# Side-chain preferences of a nanobody designed against IPK66_06805

The target was the UPF0235 protein IPK66_06805 from Rhodospirillales.

Target sequence: MPFTLAADGVRVYLRVTPRARRAGIDGLKDDPDGVRFKVAVTAAAEDGKANAAVLALLAREWHLAKSDLAIIAGAGSRNKTIRIAGEGPDVLAALIHWSTARGLLGGLQDKRDG

Starting nanobody, numbered sequentially: QVQLVESGGGLVQPGGSLRLSCAASGFTFSKYLMSWVRQAPGEGFEWVSSIYTSGRTADGDSAKGRFTTSRDDAKNTLYLQMSNLQPEDTGVYYCATFGEDTGLRGTHSWGQGTQVTVSS

This is the structural model for those sequences.
């Protein structure tokens, strides 16, 4: 899974593509160090613009306040770690459901175009 | 009021099998995606599997090839058939569902869990 329960909530692992044609959460990427959500933003990478766009996209998709989200690692990298604040077990369950309903979990993304 | 009640857990030897059940009430079971999630002692929660309203399944890495998820909409019951169980499968197994609300703050329900113990 591209996310784990932690003491401070849930940590979510991303691979970010800046300057994309459209913004979205487009699937999973298998990296040697783990699985990440593939996230695209239209914003440029410089001056924190991609970071701001990533947080705005996630807040919108997950119906969260921006204050519930923080980049806790990889601010200057395409490989980012996000913290979702909250009751960790409840947030984790909601993220499993959200991901499964979109066809993102189980490594079977080919069942869904998008 | 939504209720989810897991059962069928117990103590098994390595290589053994168990069938878990989740009895659902208080909502239209056939309209909801259902999931199995587990928690090992001292560990975080791990997604085991999900089953769509169509009956198609998505399995986590730990379940692939060993566990089969099914549903009986006429009985409002979710099932997890587990085979070739190993000590690392020990934990509390929960069924979960979420309302039609979108995002991560939507309505969700968990059962109380059923204990599975695989003794080495």
């Amino acid at each position: 899974m591209p996310f784990t329960l932690a003491a401070d909530g849930v940590r979510v692992y991303l691979r970010v593509t800046p300057r994309a044609r459209r913004a979205g959460i487009d699937g999973l990427k298998d990296d040697p160090d783990g699985v990440r959500f593939k996230v695209a933003v239209t914003a440029a990478a410089e001056d924190g613009k991609a970071n701001a766009a990533v947080l705005a996209l996630l807040a919108r998709e997950w119906h969260l306040a921006k204050s519930d989200l923080a980049i806790i690692a990889g601010a200057g990298s395409r490989n980012k770690t996000i913290r979702i604040a909250g009751e960790g077990p409840d947030v984790l369950a909601a993220l499993i459901h959200w991901s499964t309903a979109r066809g993102l979990l189980g490594g079977l993304q080919d069942k869904r175009d998008g | 009021q939504v209720q989810l009640v897991e059962s069928g857990g117990g103590l098994v030897q390595p290589g053994g099998s168990l069938r878990l059940s989740c009895a659902a009430s208080g909502f239209t079971f056939s309209k909801y995606l259902m999931s199995w999630v587990r928690q090992a002692p001292g560990e975080g929660f791990e997604w085991v599997s999900s089953i769509y309203t169509s009956g198609r399944t998505a399995d986590g890495d730990s379940a692939k090839g060993r566990f089969t998820t099914s549903r009986d909409d006429a009985k409002n019951t979710l099932y997890l058939q587990m085979s070739n169980l190993q000590p690392e499968d020990t934990g509390v197994y929960y069924c979960a569902t979420f309302g039609e609300d979108t995002g991560l703050r939507g309505t969700h329900s968990w059962g109380q869990g059923t204990q599975v113990t695989v003794s080495s």

All structures and binding outcomes described here were predicted in silico rather than measured.

## The CDR loops

The first variant combined Y52W in CDR2 with T102V in CDR3. Tyr52 had packed against target Thr100 and hydrogen-bonded to its backbone, while Thr102 had hydrogen-bonded to target His63. The pair seemed to diminish predicted affinity, and the starting design remained the incumbent. No reliable pose emerged. Both substitutions removed a hydroxyl group, but their effects could not be separated.

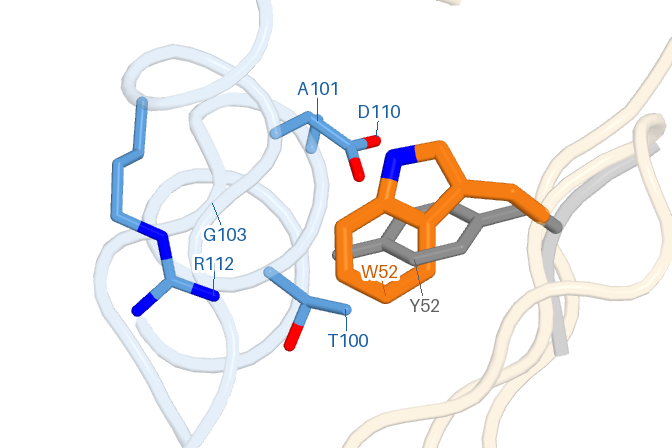
Y52W beside target Thr100 and Ala101, with the old side chain gray, the new one orange and target residues blue. These views use one predicted model apiece and draw its polar contacts as dashes; the text goes by what most predictions agree on, which may be fewer bonds.

The next variant carried L33Q in CDR1 and R105H in CDR3. Leu33 had rested on target His97, Thr100 and Ala101. Arg105 had packed on target Leu64, formed a salt bridge with Asp68 and bonded to the Ala85 backbone. Predicted affinity increased relative to the incumbent, and both substitutions were kept. Gln33 still touched His97 and added a hydrogen bond to Thr100, while His105 lay against target His63 and bonded to its backbone. Binder Asp101 also gained a salt bridge to target Arg102. These polar contacts may together have outweighed those surrendered.

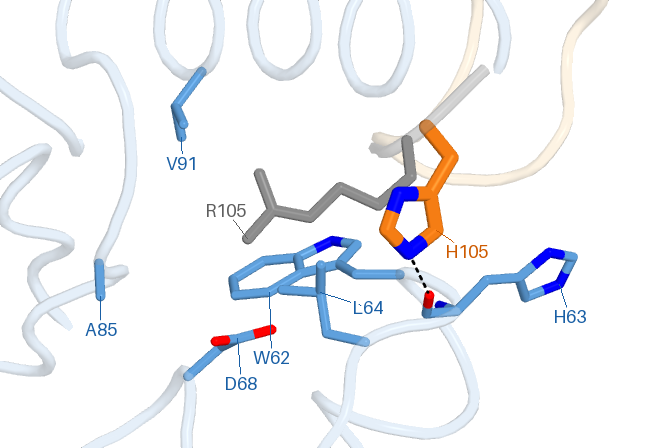
R105H with target His63, Leu64, Asp68 and Ala85.

A58P in CDR2 was then combined with F98W and L104F in CDR3. Ala58 had grazed target Leu105 and Gly106, and Phe98 had covered target Ala93, Ala94 and His97. Leu104 had sat among target Trp62, Leu64, Ala94, Leu95 and Trp98, with a main-chain hydrogen bond to Trp62. With these substitutions, the binder was expected to bind less tightly, and they were discarded. The complex could not be modelled with confidence. Larger rings may have crowded the hydrophobic surface, or proline may have strained CDR2.

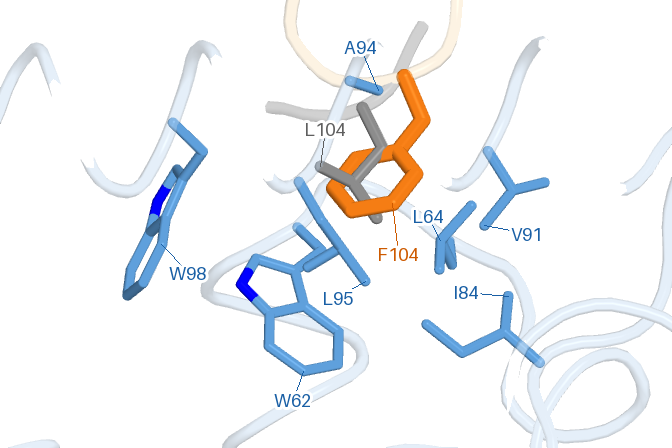
L104F among target Trp62, Leu64, Ala94, Leu95 and Trp98.

## CDR1 and the helix bearing target His97

Q33L restored leucine in place of the glutamine that touched target His97 and bonded to Thr100. In our computational screen, it was predicted to weaken binding greatly, and it yielded no dependable pose. Because this variant was simply the starting design plus R105H, the earlier gain appeared to require Gln33, perhaps for its hydrogen bond.

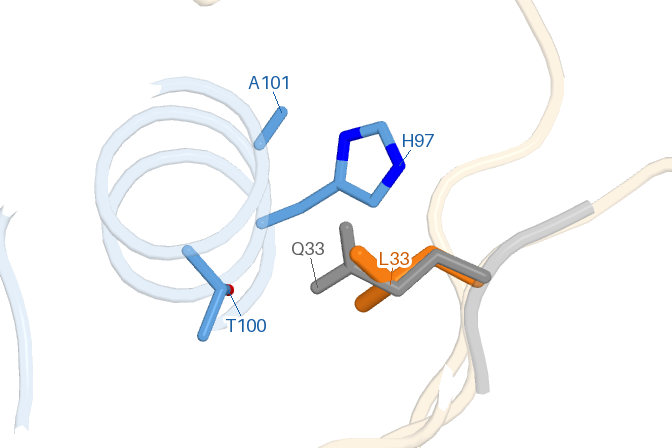
Q33L with target His97, Thr100 and Ala101.

Q33T placed a shorter polar residue at the same contact with target His97 and Thr100. It seemed to diminish modelled affinity sharply, and the binder's placement became uncertain. Threonine can form hydrogen bonds, but it may have lacked the reach of glutamine.

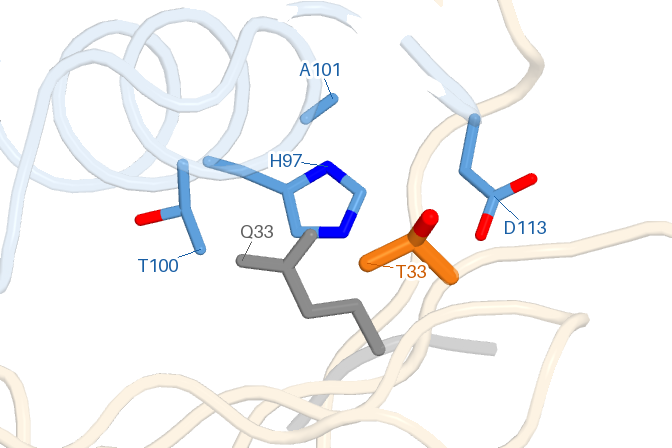
Q33T near target His97, Thr100 and Ala101.

Q33H exchanged the amide bonded to target Thr100 for an imidazole ring. Computed affinity fell far below that of the incumbent, so Gln33 stayed. Again no convincing pose was found, suggesting that hydrogen-bonding capacity was insufficient without a suitable shape.

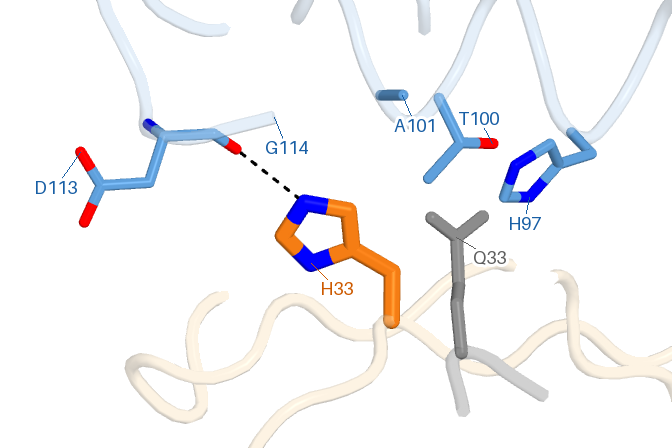
Q33H alongside target His97, Thr100 and Ala101.

## CDR3 and target Asp90, Arg102 and His63

H108T altered a CDR3 histidine that packed against target Asp90 and hydrogen-bonded to it. With this substitution, the binder was expected to bind much more tightly, and the variant became the incumbent. Thr108 kept the packing without the hydrogen bond, and binder Thr102 now packed on target His63. Binder Asp101 lost its salt bridge, and Leu104 lost contact with target Leu64. These contacts did not explain so large a gain, although a smaller side chain may have let the loop settle better.

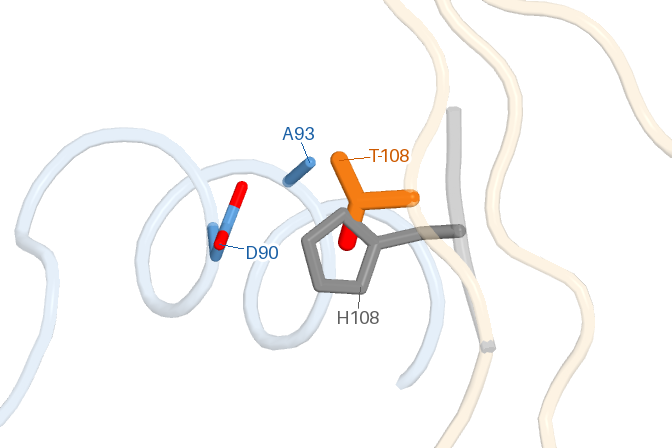
H108T with target Asp90 and Ala93.

Q33Y was paired with E100S. Gln33 had contacted target His97 and Thr100, while binder Glu100 had packed on and bonded to His97 and formed a salt bridge with target Arg102. The screen predicted much weaker binding, and neither substitution was retained. In the absence of a credible pose, the bulk of tyrosine and the lost negative charge were both plausible causes.

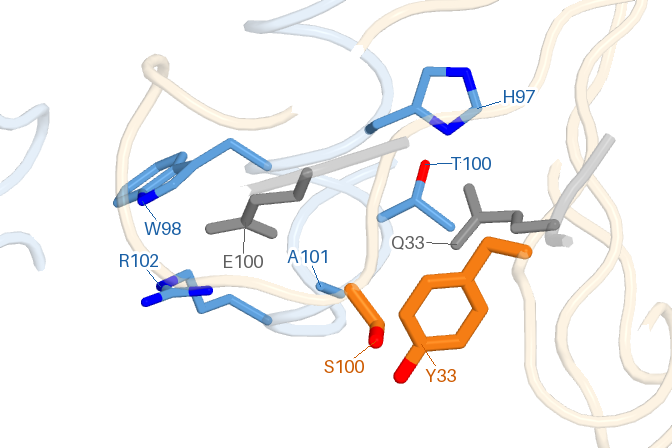
Q33Y and E100S with target His97, Thr100 and Arg102.

T102S removed a methyl group from the binder threonine that lay against target His63 and hydrogen-bonded to it. The substitution seemed to enhance predicted affinity and was carried forward. Ser102 preserved both interactions, which suggested that the methyl group was dispensable and that the hydroxyl might sit more comfortably without it.

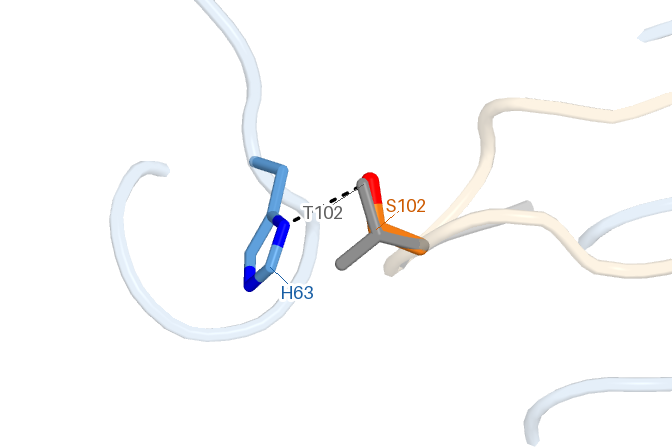
T102S beside target His63.

## The surface around target Thr100

Q33I introduced a branched hydrocarbon where glutamine touched target His97 and bonded to Thr100. Predicted affinity decreased steeply against the incumbent, which was kept. Ile33 packed on His97 and Ala101 but no longer engaged Thr100. Binder Ser50 gained packing and a hydrogen bond there, while binder Trp47 lost its contact. In this background, the rearrangement apparently failed to compensate for the glutamine.

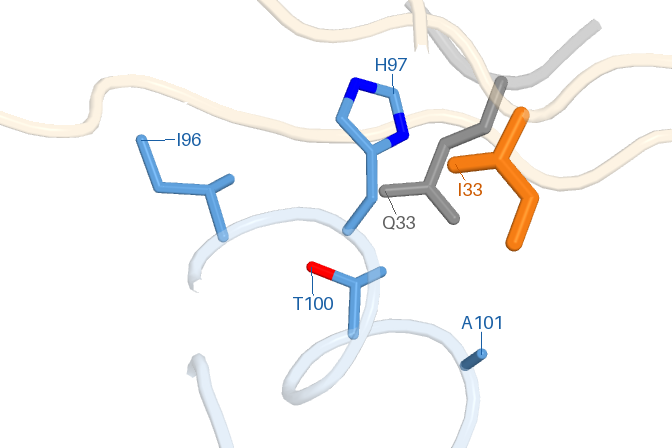
Q33I with target Ile96, His97, Thr100 and Ala101.

The following variant combined S35T in CDR1 with Y52I and T57I in CDR2. Ser35 and Thr57 had only brushed target Ile96 and Gln109, respectively, whereas Tyr52 had packed on target Thr100 and bonded to its backbone. With these substitutions, the binder was expected to bind less tightly, and they were dropped. Thr35 remained peripheral, and Ile57 gained a main-chain bond to Gln109 and packing on target Lys111. Ile52 made no lasting contact, so the lost hold on Thr100 may have outweighed those additions.

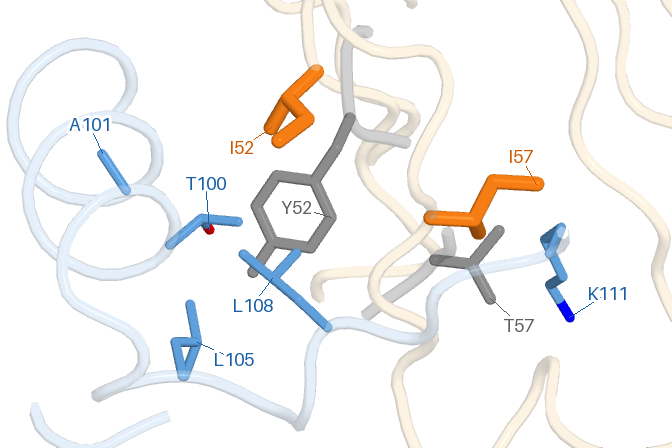
T57I and Y52I with target Thr100, Ala101 and Lys111.

## CDR3 around target Trp62 and His63

S102V, G103F and H105Q were introduced together. Ser102 and His105 had both packed on target His63, bonding to that residue and its backbone, respectively. Gly103 had lightly touched target Glu61, Trp62, His63 and Trp98. In our computational screen, the combination was predicted to weaken binding severely and was set aside. No trustworthy pose resulted. Losing the serine hydroxyl, replacing the flexible glycine with a bulky residue or removing the histidine ring could each have disturbed the loop.

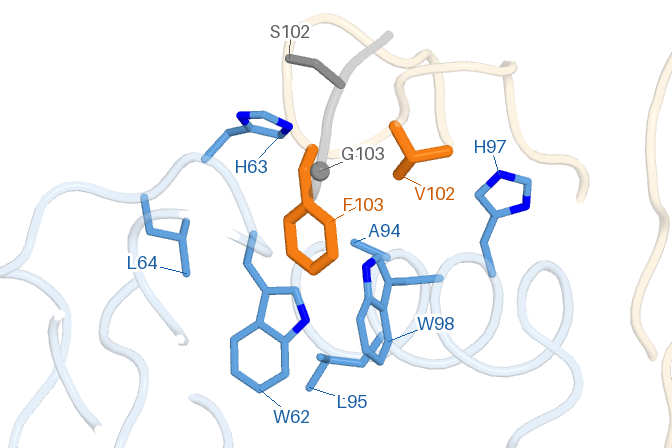
G103F and S102V with target Trp62, His63 and Trp98.

R56K and D59G in CDR2 accompanied L104I. Arg56 and Asp59 had made marginal contact with target Asp110 and Gln109, respectively. Leu104 had bonded to target Trp62 through its main chain and nestled among Trp62, Ala94, Leu95 and Trp98. The set seemed to diminish computed affinity greatly, leaving the incumbent in place. The binding mode was unresolved. Isoleucine branches nearer the backbone than leucine and may have fitted poorly, though the CDR2 substitutions could also have contributed.

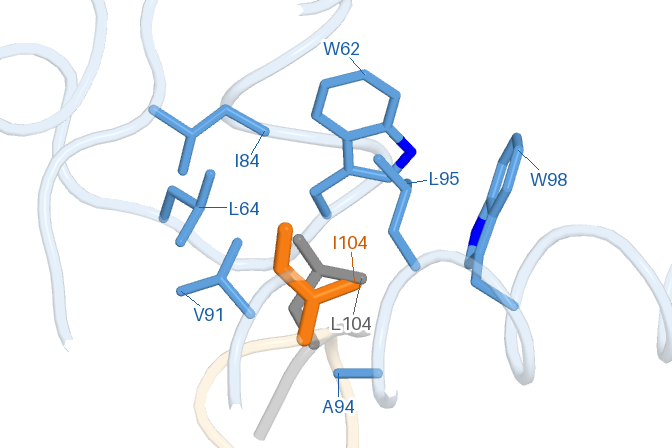
L104I among target Trp62, Ala94, Leu95 and Trp98.

## Binder position 33 and the neighboring loops

Q33I was next combined with Y52R and G99L. Gln33 had touched target His97 and bonded to Thr100, Tyr52 had held Thr100 by packing and a bond to its backbone, and Gly99 in CDR3 had made no steady contact. Predicted affinity increased relative to the incumbent, and all three were adopted. Ile33 now covered His97, Thr100 and Ala101, Arg52 reproduced the tyrosine's contacts, and Leu99 formed no stable contact. Binder Ser35 and the Ala96 backbone gained hydrogen bonds to His97, and Ser50 replaced Trp47 against Thr100. Since Q33I alone had fared badly on the same incumbent, Arg52, Leu99 or both presumably reshaped its surroundings.

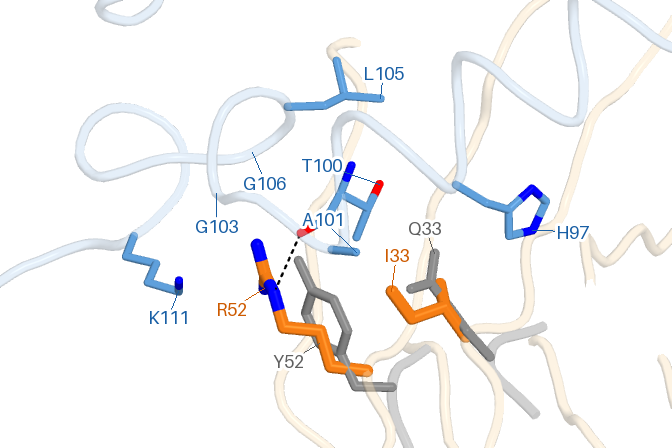
Y52R and Q33I with target His97, Thr100 and Ala101.

Another variant carried I33L, S102V and T108H. Ile33 had spanned target His97, Thr100 and Ala101, and Ser102 had packed on and bonded to target His63. Thr108 by now bonded to target Asp90 and packed on Asp90 and Ala93. With these substitutions, the binder was expected to bind far less tightly, and none was kept. Leu33 missed Ala101, Val102 touched His63 without a hydrogen bond, and His108 matched the threonine's contacts. The Ser35 bond to His97 and the Glu100 salt bridge to target Arg102 also disappeared. The scattered losses may have added up, and the reversal of the favorable H108T may have contributed.

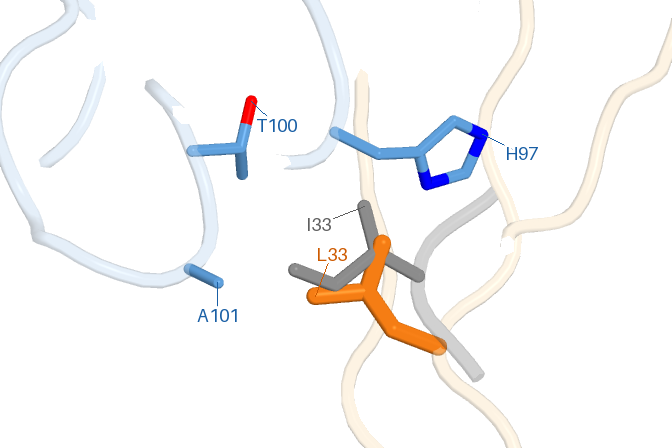
I33L with target His97, Thr100 and Ala101.

I33H and L104Q put polar side chains at two hydrophobic contacts. Ile33 had rested on target His97, Thr100 and Ala101, and Leu104 on target Trp62, Ala94, Leu95 and Trp98. The screen predicted far weaker binding, and the incumbent stood. No reliable pose was obtained. Burying an amide among nonpolar residues was probably costly, and histidine had already fared poorly at position 33.

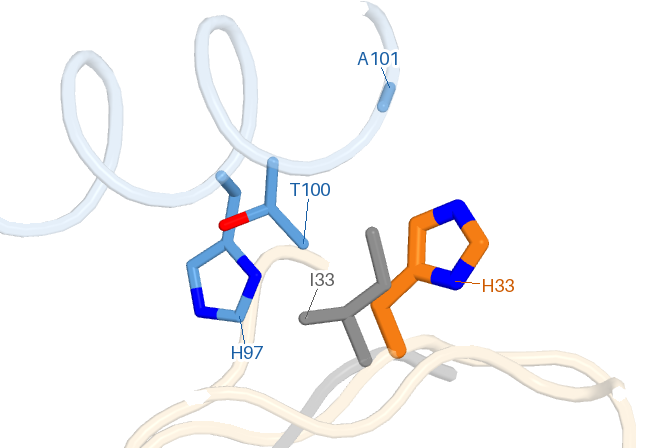
I33H facing target His97, Thr100 and Ala101.

## What the target favored

The best design differed from the start by L33I, Y52R, G99L, T102S, R105H and H108T. It was predicted to bind far more strongly, with a confidently modelled interface.

Its sequence was: QVQLVESGGGLVQPGGSLRLSCAASGFTFSKYIMSWVRQAPGEGFEWVSSIRTSGRTADGDSAKGRFTTSRDDAKNTLYLQMSNLQPEDTGVYYCATFLEDSGLHGTTSWGQGTQVTVSS

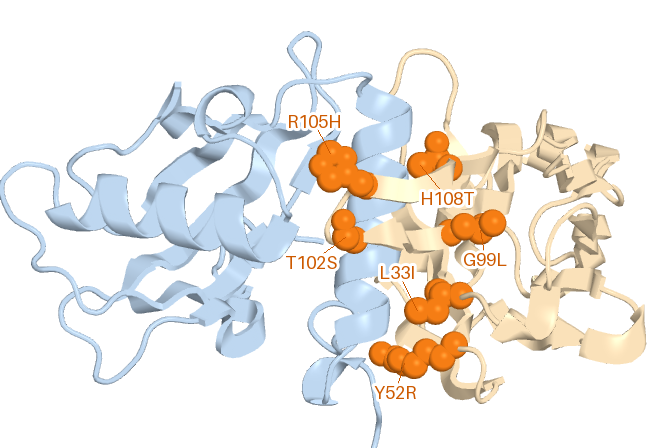
The final complex, with the target pale blue, the binder pale orange and side chains differing from the start as orange spheres.

The predictions favored hydrophobic coverage of the target helix running from Pro89 to Arg102. Binder Phe45, Trp47, Phe98 and Trp110 provided much of it, although none was varied alone. Leu104 occupied the patch between that helix and target Trp62, and every variant that replaced it fared worse, always alongside other substitutions.

Near target His97 and Thr100, the predictions favored either Gln33 with Tyr52 or, better, Ile33 with Arg52 and Leu99. In both arrangements, position 52 held a long hydrogen-bond donor that reached the Thr100 backbone. Around these contacts, the favored design placed small hydroxyl-bearing residues against target His63 and Asp90 (Ser102 and Thr108), His105 against the His63 backbone, and an acidic Glu100 opposite target Arg102.

The predictions argued against threonine or histidine at position 33, against isoleucine there without its accompanying substitutions, and against leucine there once His105 was present. More tentatively, because they were tested only in combination, they disfavored valine at position 102, bulkier rings at positions 33, 52, 98, 103 and 104, and removal of the charge at position 100.